The starting design was an 85-residue helical minibinder, modelled against a Nudix hydrolase domain-containing protein.

Target: MFTGRRSPGETCTTPSRPTKSGGVDMADEAHLNPAVTVDAIALRKGVAGTEALLIRRGEQPWKGRLAFPGGFVDRGEDPEHAVLRELTEETGVTGFKPTLFAVHGDPRRDPRQHIVAIFYKVSVNPDAVPFAGDDAMHAKWVSIDGLHAEQMAGDHIRIIERLRE

Starting binder: MSEEQRRKQKLEGMKNLFDVAKEYLGLSEEEFVEKLKEDGEEEGNPEIARFYLEVVKGGREPTEEQLRELERFRKFMRRMIRRRR

Backbone model:
Amino acid sequence: MFTGRRSPGETCTTPSRPTKSGGVDMADEAHLNPAVTVDAIALRKGVAGTEALLIRRGEQPWKGRLAFPGGFVDRGEDPEHAVLRELTEETGVTGFKPTLFAVHGDPRRDPRQHIVAIFYKVSVNPDAVPFAGDDAMHAKWVSIDGLHAEQMAGDHIRIIERLRE
Amino acid sequence: MSEEQRRKQKLEGMKNLFDVAKEYLGLSEEEFVEKLKEDGEEEGNPEIARFYLEVVKGGREPTEEQLRELERFRKFMRRMIRRRR
């Protein structure tokens, strides 16, 4: 299994090995590289304008806020494959033909850790109906007009603003 | 959209999720069914393998009980994928 650990809200098997002098080897330096995430920008034309397929975050950070569907790229996994996998995992919607839209790489953008996020535009069936429900992980089509930073997780509002330009 | 159309689209989403899970886990059809049975028994959701075989692969209409369980099946599938990590 190649996968790294999930976000800070998950149980981490913290090694009891301190980063004392002489305790860090070259394998630990490779372990210190930033994590990479992918996020899917799936759009459609709605009655009142362009809509984006968004999820509501169920865990901190930004619990209760909207975000593009996404997650960590597994070790050994192509980011384009990861974004399609995460889209279906979180929404049930199949995506196609991911194309690079943006990279957000500020080391402090995510309070959990240094995460570089790659945003892909992803083609989807505009009639697709994502998973629905009252749980914190449901997905829905949301008009991008009028979305404010306080409704969005982290820096995802910057993507919305660019889509509206 | 009618309630029937919404129901069919929810089932399509479930089929997609099973496909992604099987591919992600790198399992043959037979191995995937066995994993659904094993994990389903461990988590108290023994019906998930039957749902997969009868509805997802077999094309049968879901029972009313299976329809009531769709959200539980969805959460089970997402946990199964996440435990790989």

Binder helix 1 lay along the target's helical R85, T88 and E89, and reached loop residues D74, G92, T94, V129 and F131. Binder helix 4 met the target's E89, F131, D135 and M137. All structures and outcomes here are computer predictions, with nothing measured. Each design was made from the best one so far, the baseline, and compared with it. Swaps always refer to binder residues.

## Design 1: Y24->W and I81->L

Y24, on helix 1, hydrogen-bonded to target D74 and rested against it and target R85. I81, on helix 4, leaned on target E89. Together, Y24->W and I81->L greatly weakened predicted binding. No reliable pose emerged, and I couldn't separate the two swaps.

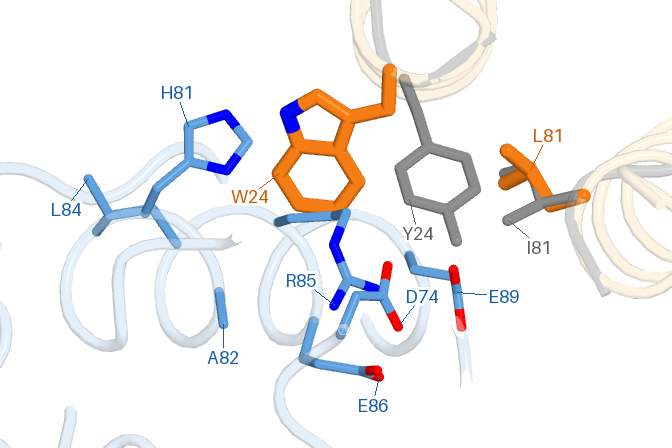
Y24->W and I81->L laid onto the baseline pose near target D74, R85 and E89, with old side chains gray, new ones orange and target residues blue. The close-ups each come from a single predicted structure, whose polar contacts are dashed; only those that persist from model to model count as bonds in the text.

## Design 2: E71->V

E71, on helix 4, sat near the like charge of target D135. The way I saw it, E71->V was a non-event for predicted binding. Valine only grazed target D134, so the repulsion it removed had probably cost little.

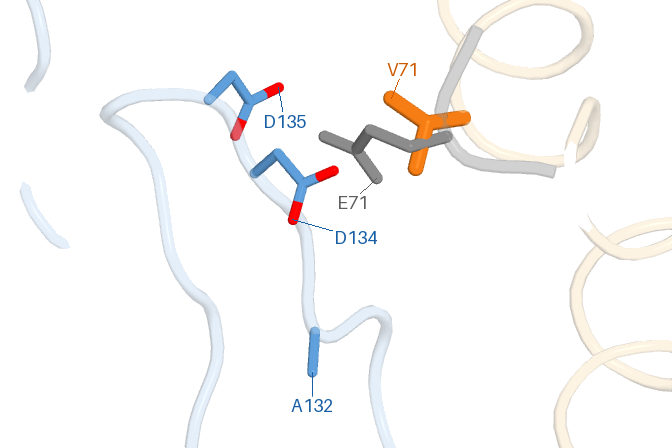
E71->V beside target A132, D134 and D135.

## Design 3: Y24->N and R78->M

Y24 bonded to target D74, while R78 on helix 4 lay against target M137. With Y24->N and R78->M, predicted binding suffered badly, and the placement became uncertain. Asparagine may have been too short to reach D74, though either swap could have been responsible.

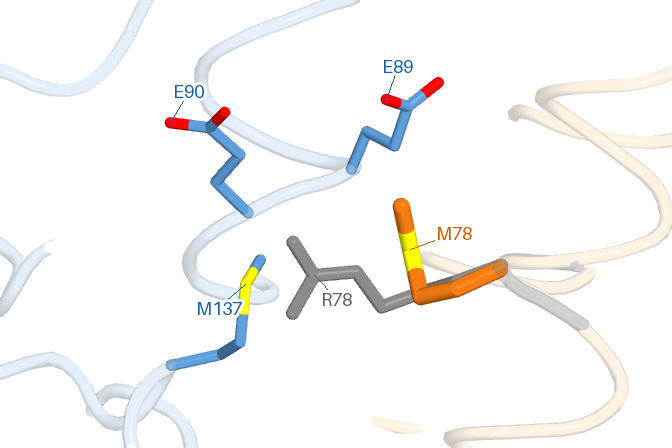
R78->M laid onto the baseline pose near target E89, E90 and M137.

## Design 4: R74->P and I81->V

On helix 4, R74 touched target F131 and formed a salt bridge with D135, and I81 touched target E89. R74->P with I81->V hurt modelled binding and left no dependable pose. Proline lacks the charge and tends to disrupt helices, while valine offers less packing surface, so both were suspects.

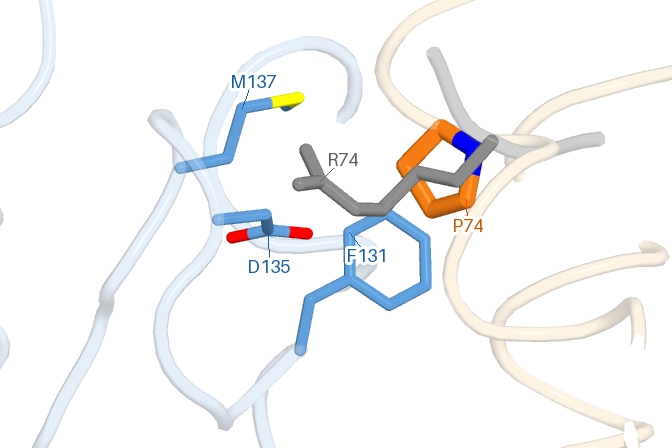
R74->P near target F131, D135 and M137.

## Design 5: R83->H and R85->K

R83, on helix 4, had no lasting target contact, while the binder's terminal R85 paired with target D74. The predicted outcome of R83->H and R85->K was no real change in binding. Neither new residue held on to the target, and binder R78 left target M137. The terminal salt bridge seemed dispensable.

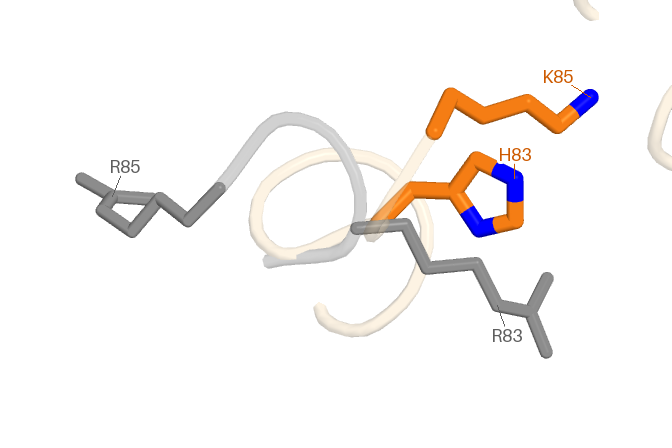
R83->H and R85->K, with the old binder laid onto the new pose and no target residue close enough to draw.

## Design 6: Y24->Q

Y24 set its ring against target R85 and its hydroxyl toward target D74. Y24->Q took predicted binding below the baseline, with no trustworthy pose. Glutamine can hydrogen-bond, but it presumably couldn't reproduce tyrosine's reach and packing.

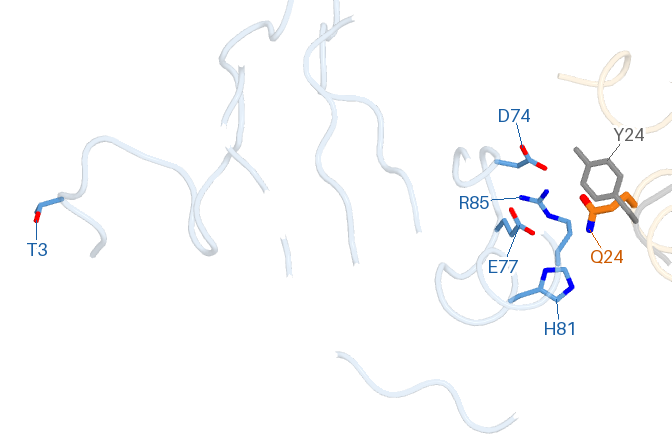
Y24->Q near target D74, H81 and R85.

## Design 7: Q9->L and R78->F

Q9, on helix 1, rested on target V129, and R78 on target M137. Q9->L and R78->F weakened predicted binding. Greasier side chains might seem to suit those hydrophobic partners, but the pose was too uncertain to show why the pair lost ground.

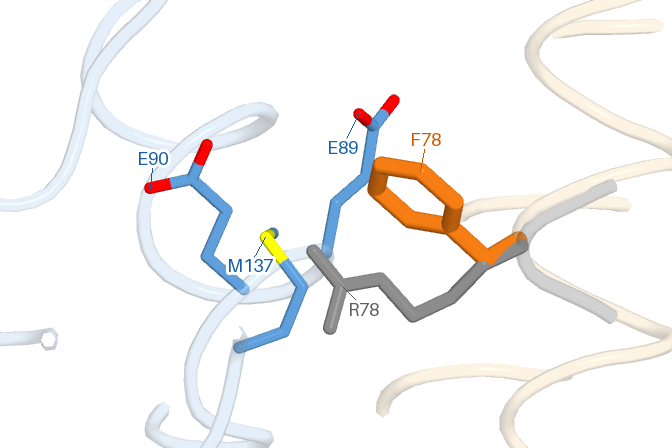
R78->F near target E89, E90 and M137.

## Design 8: R84->A

R84, in the binder's tail, made no consistent target contact. As I read it, R84->A left predicted binding about where it was. Alanine also stayed clear, while binder R85 picked up salt bridges to target E86 and E89. Again, rearranging the tail's charges appeared to matter little.

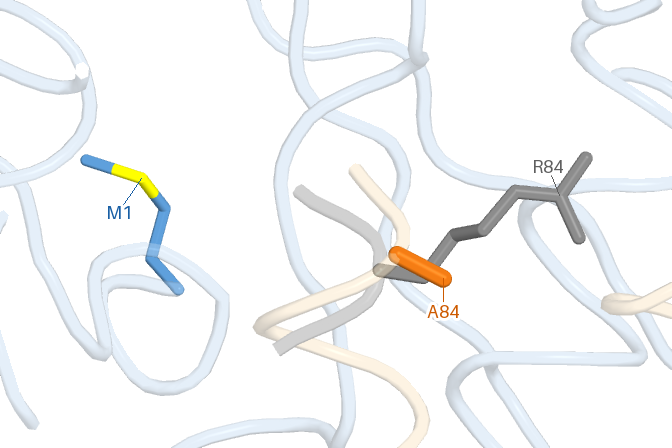
R84->A near target M1.

## Design 9: L17->M and R85->K

L17, on helix 1, nestled against target E89 and F131, and binder R85 paired with target D74. With L17->M and R85->K, predicted binding suffered and no convincing pose remained. Since R85->K had been tolerated in design 5, I suspected that flexible methionine fitted less well than branched leucine, though it was never tried alone.

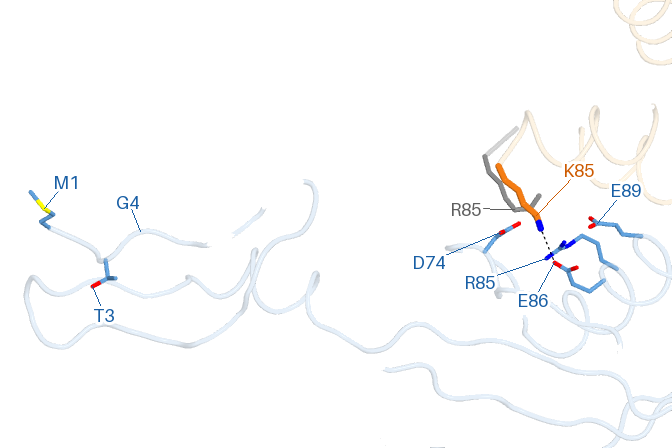
R85->K near target D74, R85, E86 and E89.

## Design 10: Y24->F

Y24 touched target D74 and R85, hydrogen-bonding to the former. Y24->F, which removed only the hydroxyl, hurt modelled binding. The ring still lay on target R85, but the D74 contact was gone, suggesting that a hydrogen-bond donor able to reach this acid mattered.

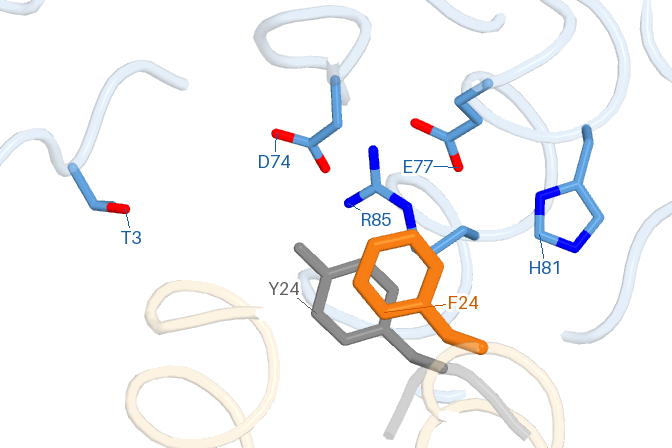
Y24->F near target D74, H81 and R85.

## Design 11: G13->N and K75->E

G13, on helix 1, only brushed target G92 and F131. K75, on helix 4, lay against target D135. The outcome of G13->N and K75->E was a predicted gain in binding, and this became the baseline. N13 settled against target G92 and F131 and hydrogen-bonded to the backbone of V129, while E75 made no lasting contact. Filling the space beside glycine was the likely benefit, although the swaps were not separated.

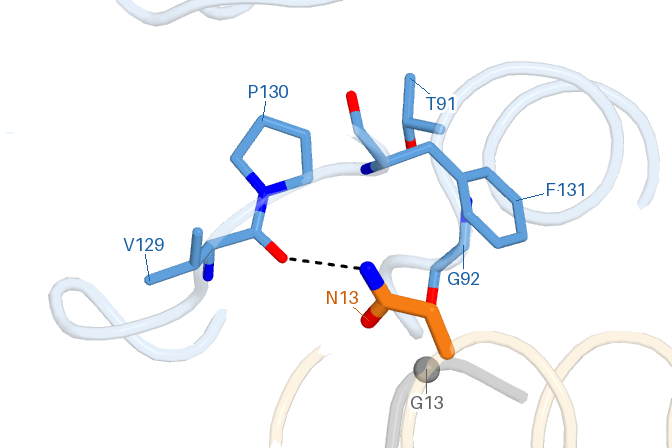
G13->N among target G92, V129, P130 and F131.

## Design 12: R78->Q

In the new baseline, R78 just grazed target E89. R78->Q lowered predicted binding, even though glutamine hydrogen-bonded to E89's backbone. Perhaps positive charge was worth more on this acidic surface, which would also fit the earlier designs with methionine or phenylalanine here.

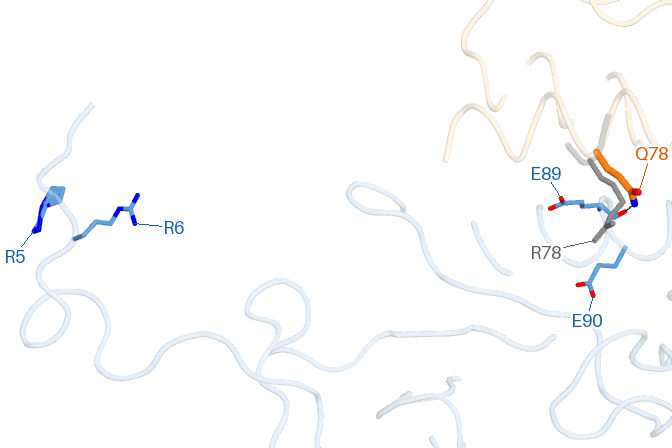
R78->Q near target E89 and E90.

## Design 13: N13->A and Y24->E

N13 bonded to the backbone of target V129, and Y24 to target D74. N13->A and Y24->E weakened predicted binding. A13 still touched target G92 and F131 but lost the hydrogen bond. E24 bonded to target H81 instead of D74 and sat near the like charge of target E77. Binder V20 also left target R85, and binder R84 drew near that positive charge. Either swap could have contributed.

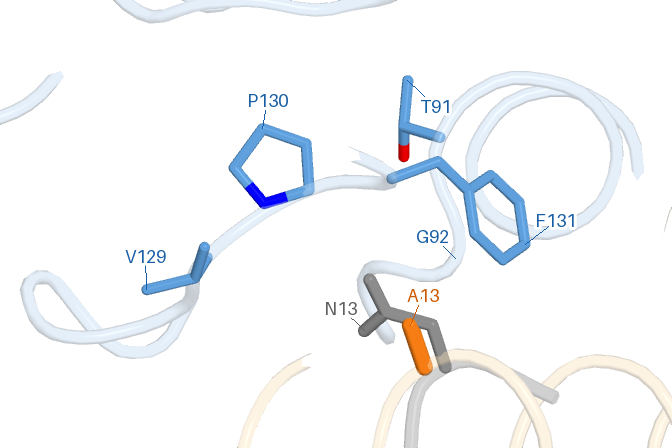
N13->A among target G92, V129, P130 and F131.

## Design 14: Y24->R and L53->E

Y24 lay against target D74 and R85, while L53, on helix 3, had no regular target contact. To my eye, Y24->R with L53->E was a gain for predicted binding, and both were carried forward. The pose shifted: R24 formed salt bridges with target D74 and E89, and binder E23 hydrogen-bonded to target H81. Pairing with those acids probably outweighed R24's closeness to the positive target R85. E53 stayed off the interface, but I couldn't exclude an indirect contribution.

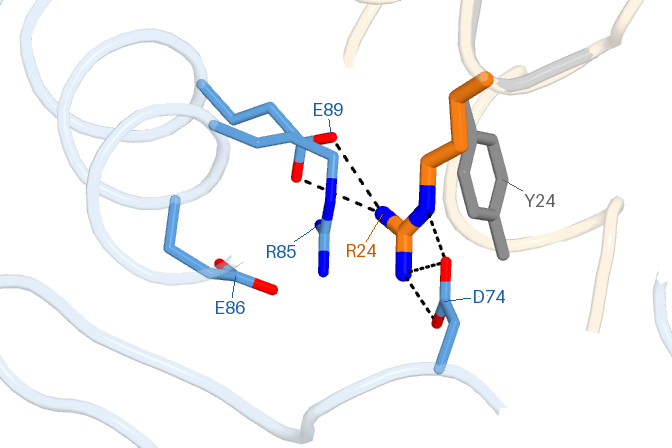
Y24->R near target D74, R85, E86 and E89, with the old binder laid onto the new pose.

## Design 15: R82->K

R82, on helix 4, made only glancing contact with E59 in a target loop. With R82->K, predicted binding improved, giving a new baseline. Lysine formed a salt bridge with E59, perhaps because its shorter chain placed the charge better. Binder N16 lost its hydrogen bond to target T94 in this model.

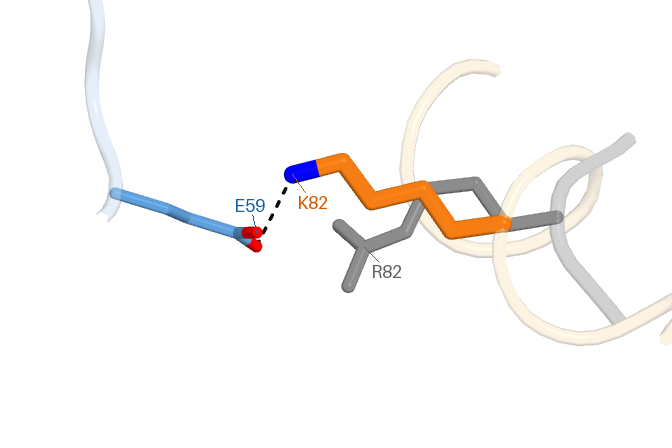
R82->K beside target E59.

## Design 16: K10->R

K10, on helix 1, had no persistent contact with the target. K10->R helped modelled binding and was kept. Arginine made no such contact either, so the interface didn't explain the gain.

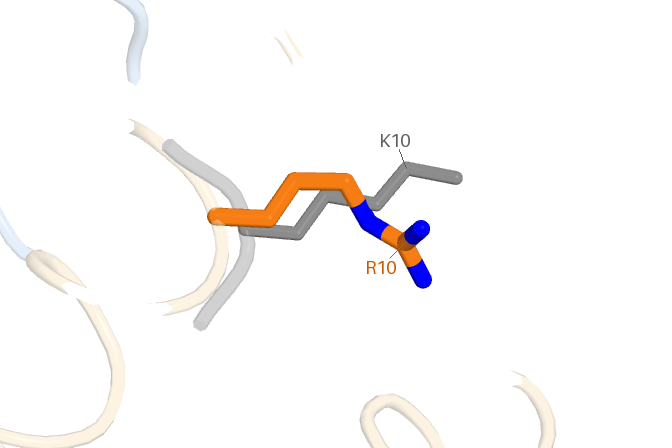
K10->R, with no target residue close enough to draw.

## Design 17: N13->R

N13 sat against target G92 and F131, bonded to the backbone of V129. The outcome of N13->R was a large predicted loss of binding. Arginine kept those contacts and added packing against target V129 and P130. Binder Q9 gained a bond to V129's backbone, while binder M1 left that residue. The contacts didn't explain so large a drop, though a bulky, charged side chain may have suited this largely nonpolar spot poorly.

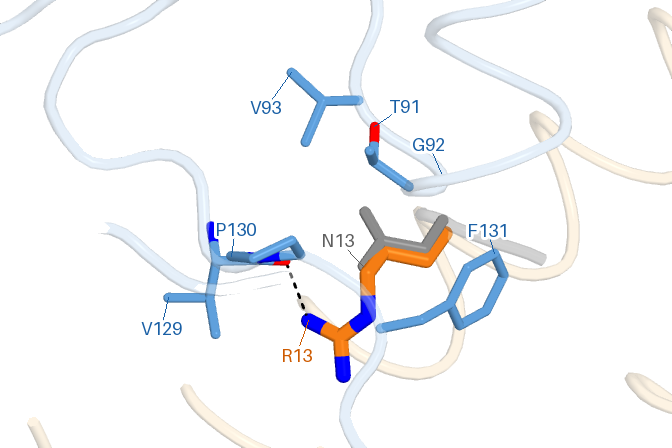
N13->R among target G92, V129, P130 and F131.

## Design 18: R24->K

By now, R24 formed salt bridges with target D74, E86 and E89 while resting on target R85. R24->K put predicted binding far below the baseline. Lysine stayed against target R85 but paired only with D74. Binder K82 abandoned target E59 for E86 and E89, and binder R78 left target M137. Arginine's broad guanidinium group could apparently span acids that lysine's compact amine could not.

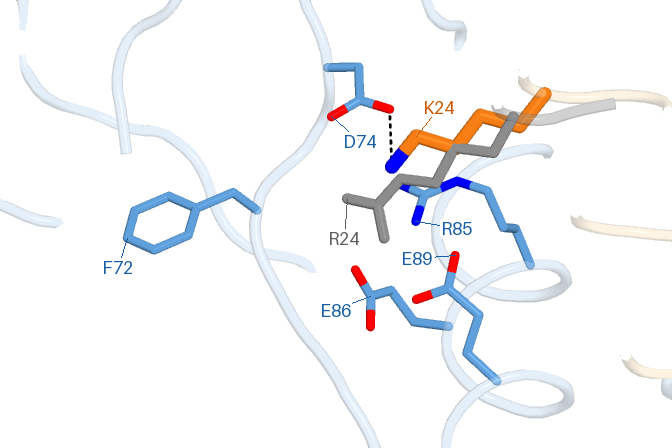
R24->K near target D74, R85, E86 and E89.

## What the predictions favored

The best overall was design 16, carrying K10->R, G13->N, Y24->R, L53->E, K75->E and R82->K. It was predicted to bind far better than the start, with a confidently modelled interface.

Final binder: MSEEQRRKQRLENMKNLFDVAKERLGLSEEEFVEKLKEDGEEEGNPEIARFYEEVVKGGREPTEEQLRELERFREFMRRMIKRRR

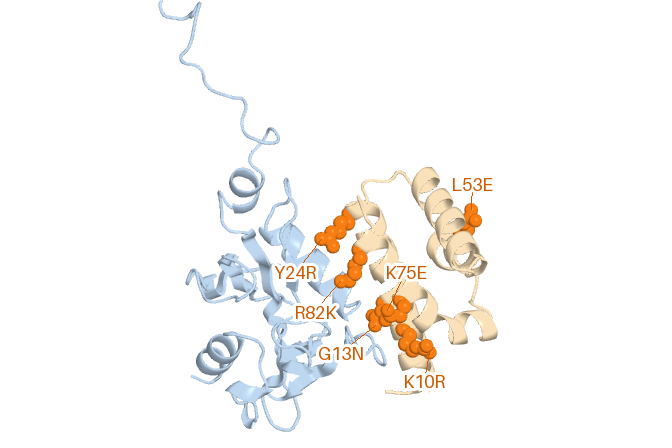
The final complex, with the target pale blue, the binder pale orange and side chains that differ from the start as orange spheres.

The predictions favored helix 1 as the main anchor. At binder position 24, they preferred arginine reaching target D74, E86 and E89, with tyrosine a workable earlier choice. At position 13, they favored asparagine, compact enough to sit by target G92 and F131 while bonding to V129's backbone. Between these, binder L17 and V20 supplied hydrophobic packing against target F131, E89 and T88, supported by polar contacts from N16 to target G92 and T94, and from E23 to target H81.

On helix 4, they favored lysine at 82 for target E59 and keeping arginine at 78. Binder R74 and I81 were retained, but had been changed only in combinations. Position 71 and the last three residues tolerated the swaps tried.

The clearest things to avoid were lysine, glutamine or phenylalanine at 24, arginine at 13 and glutamine at 78, each of which lowered predicted binding on its own.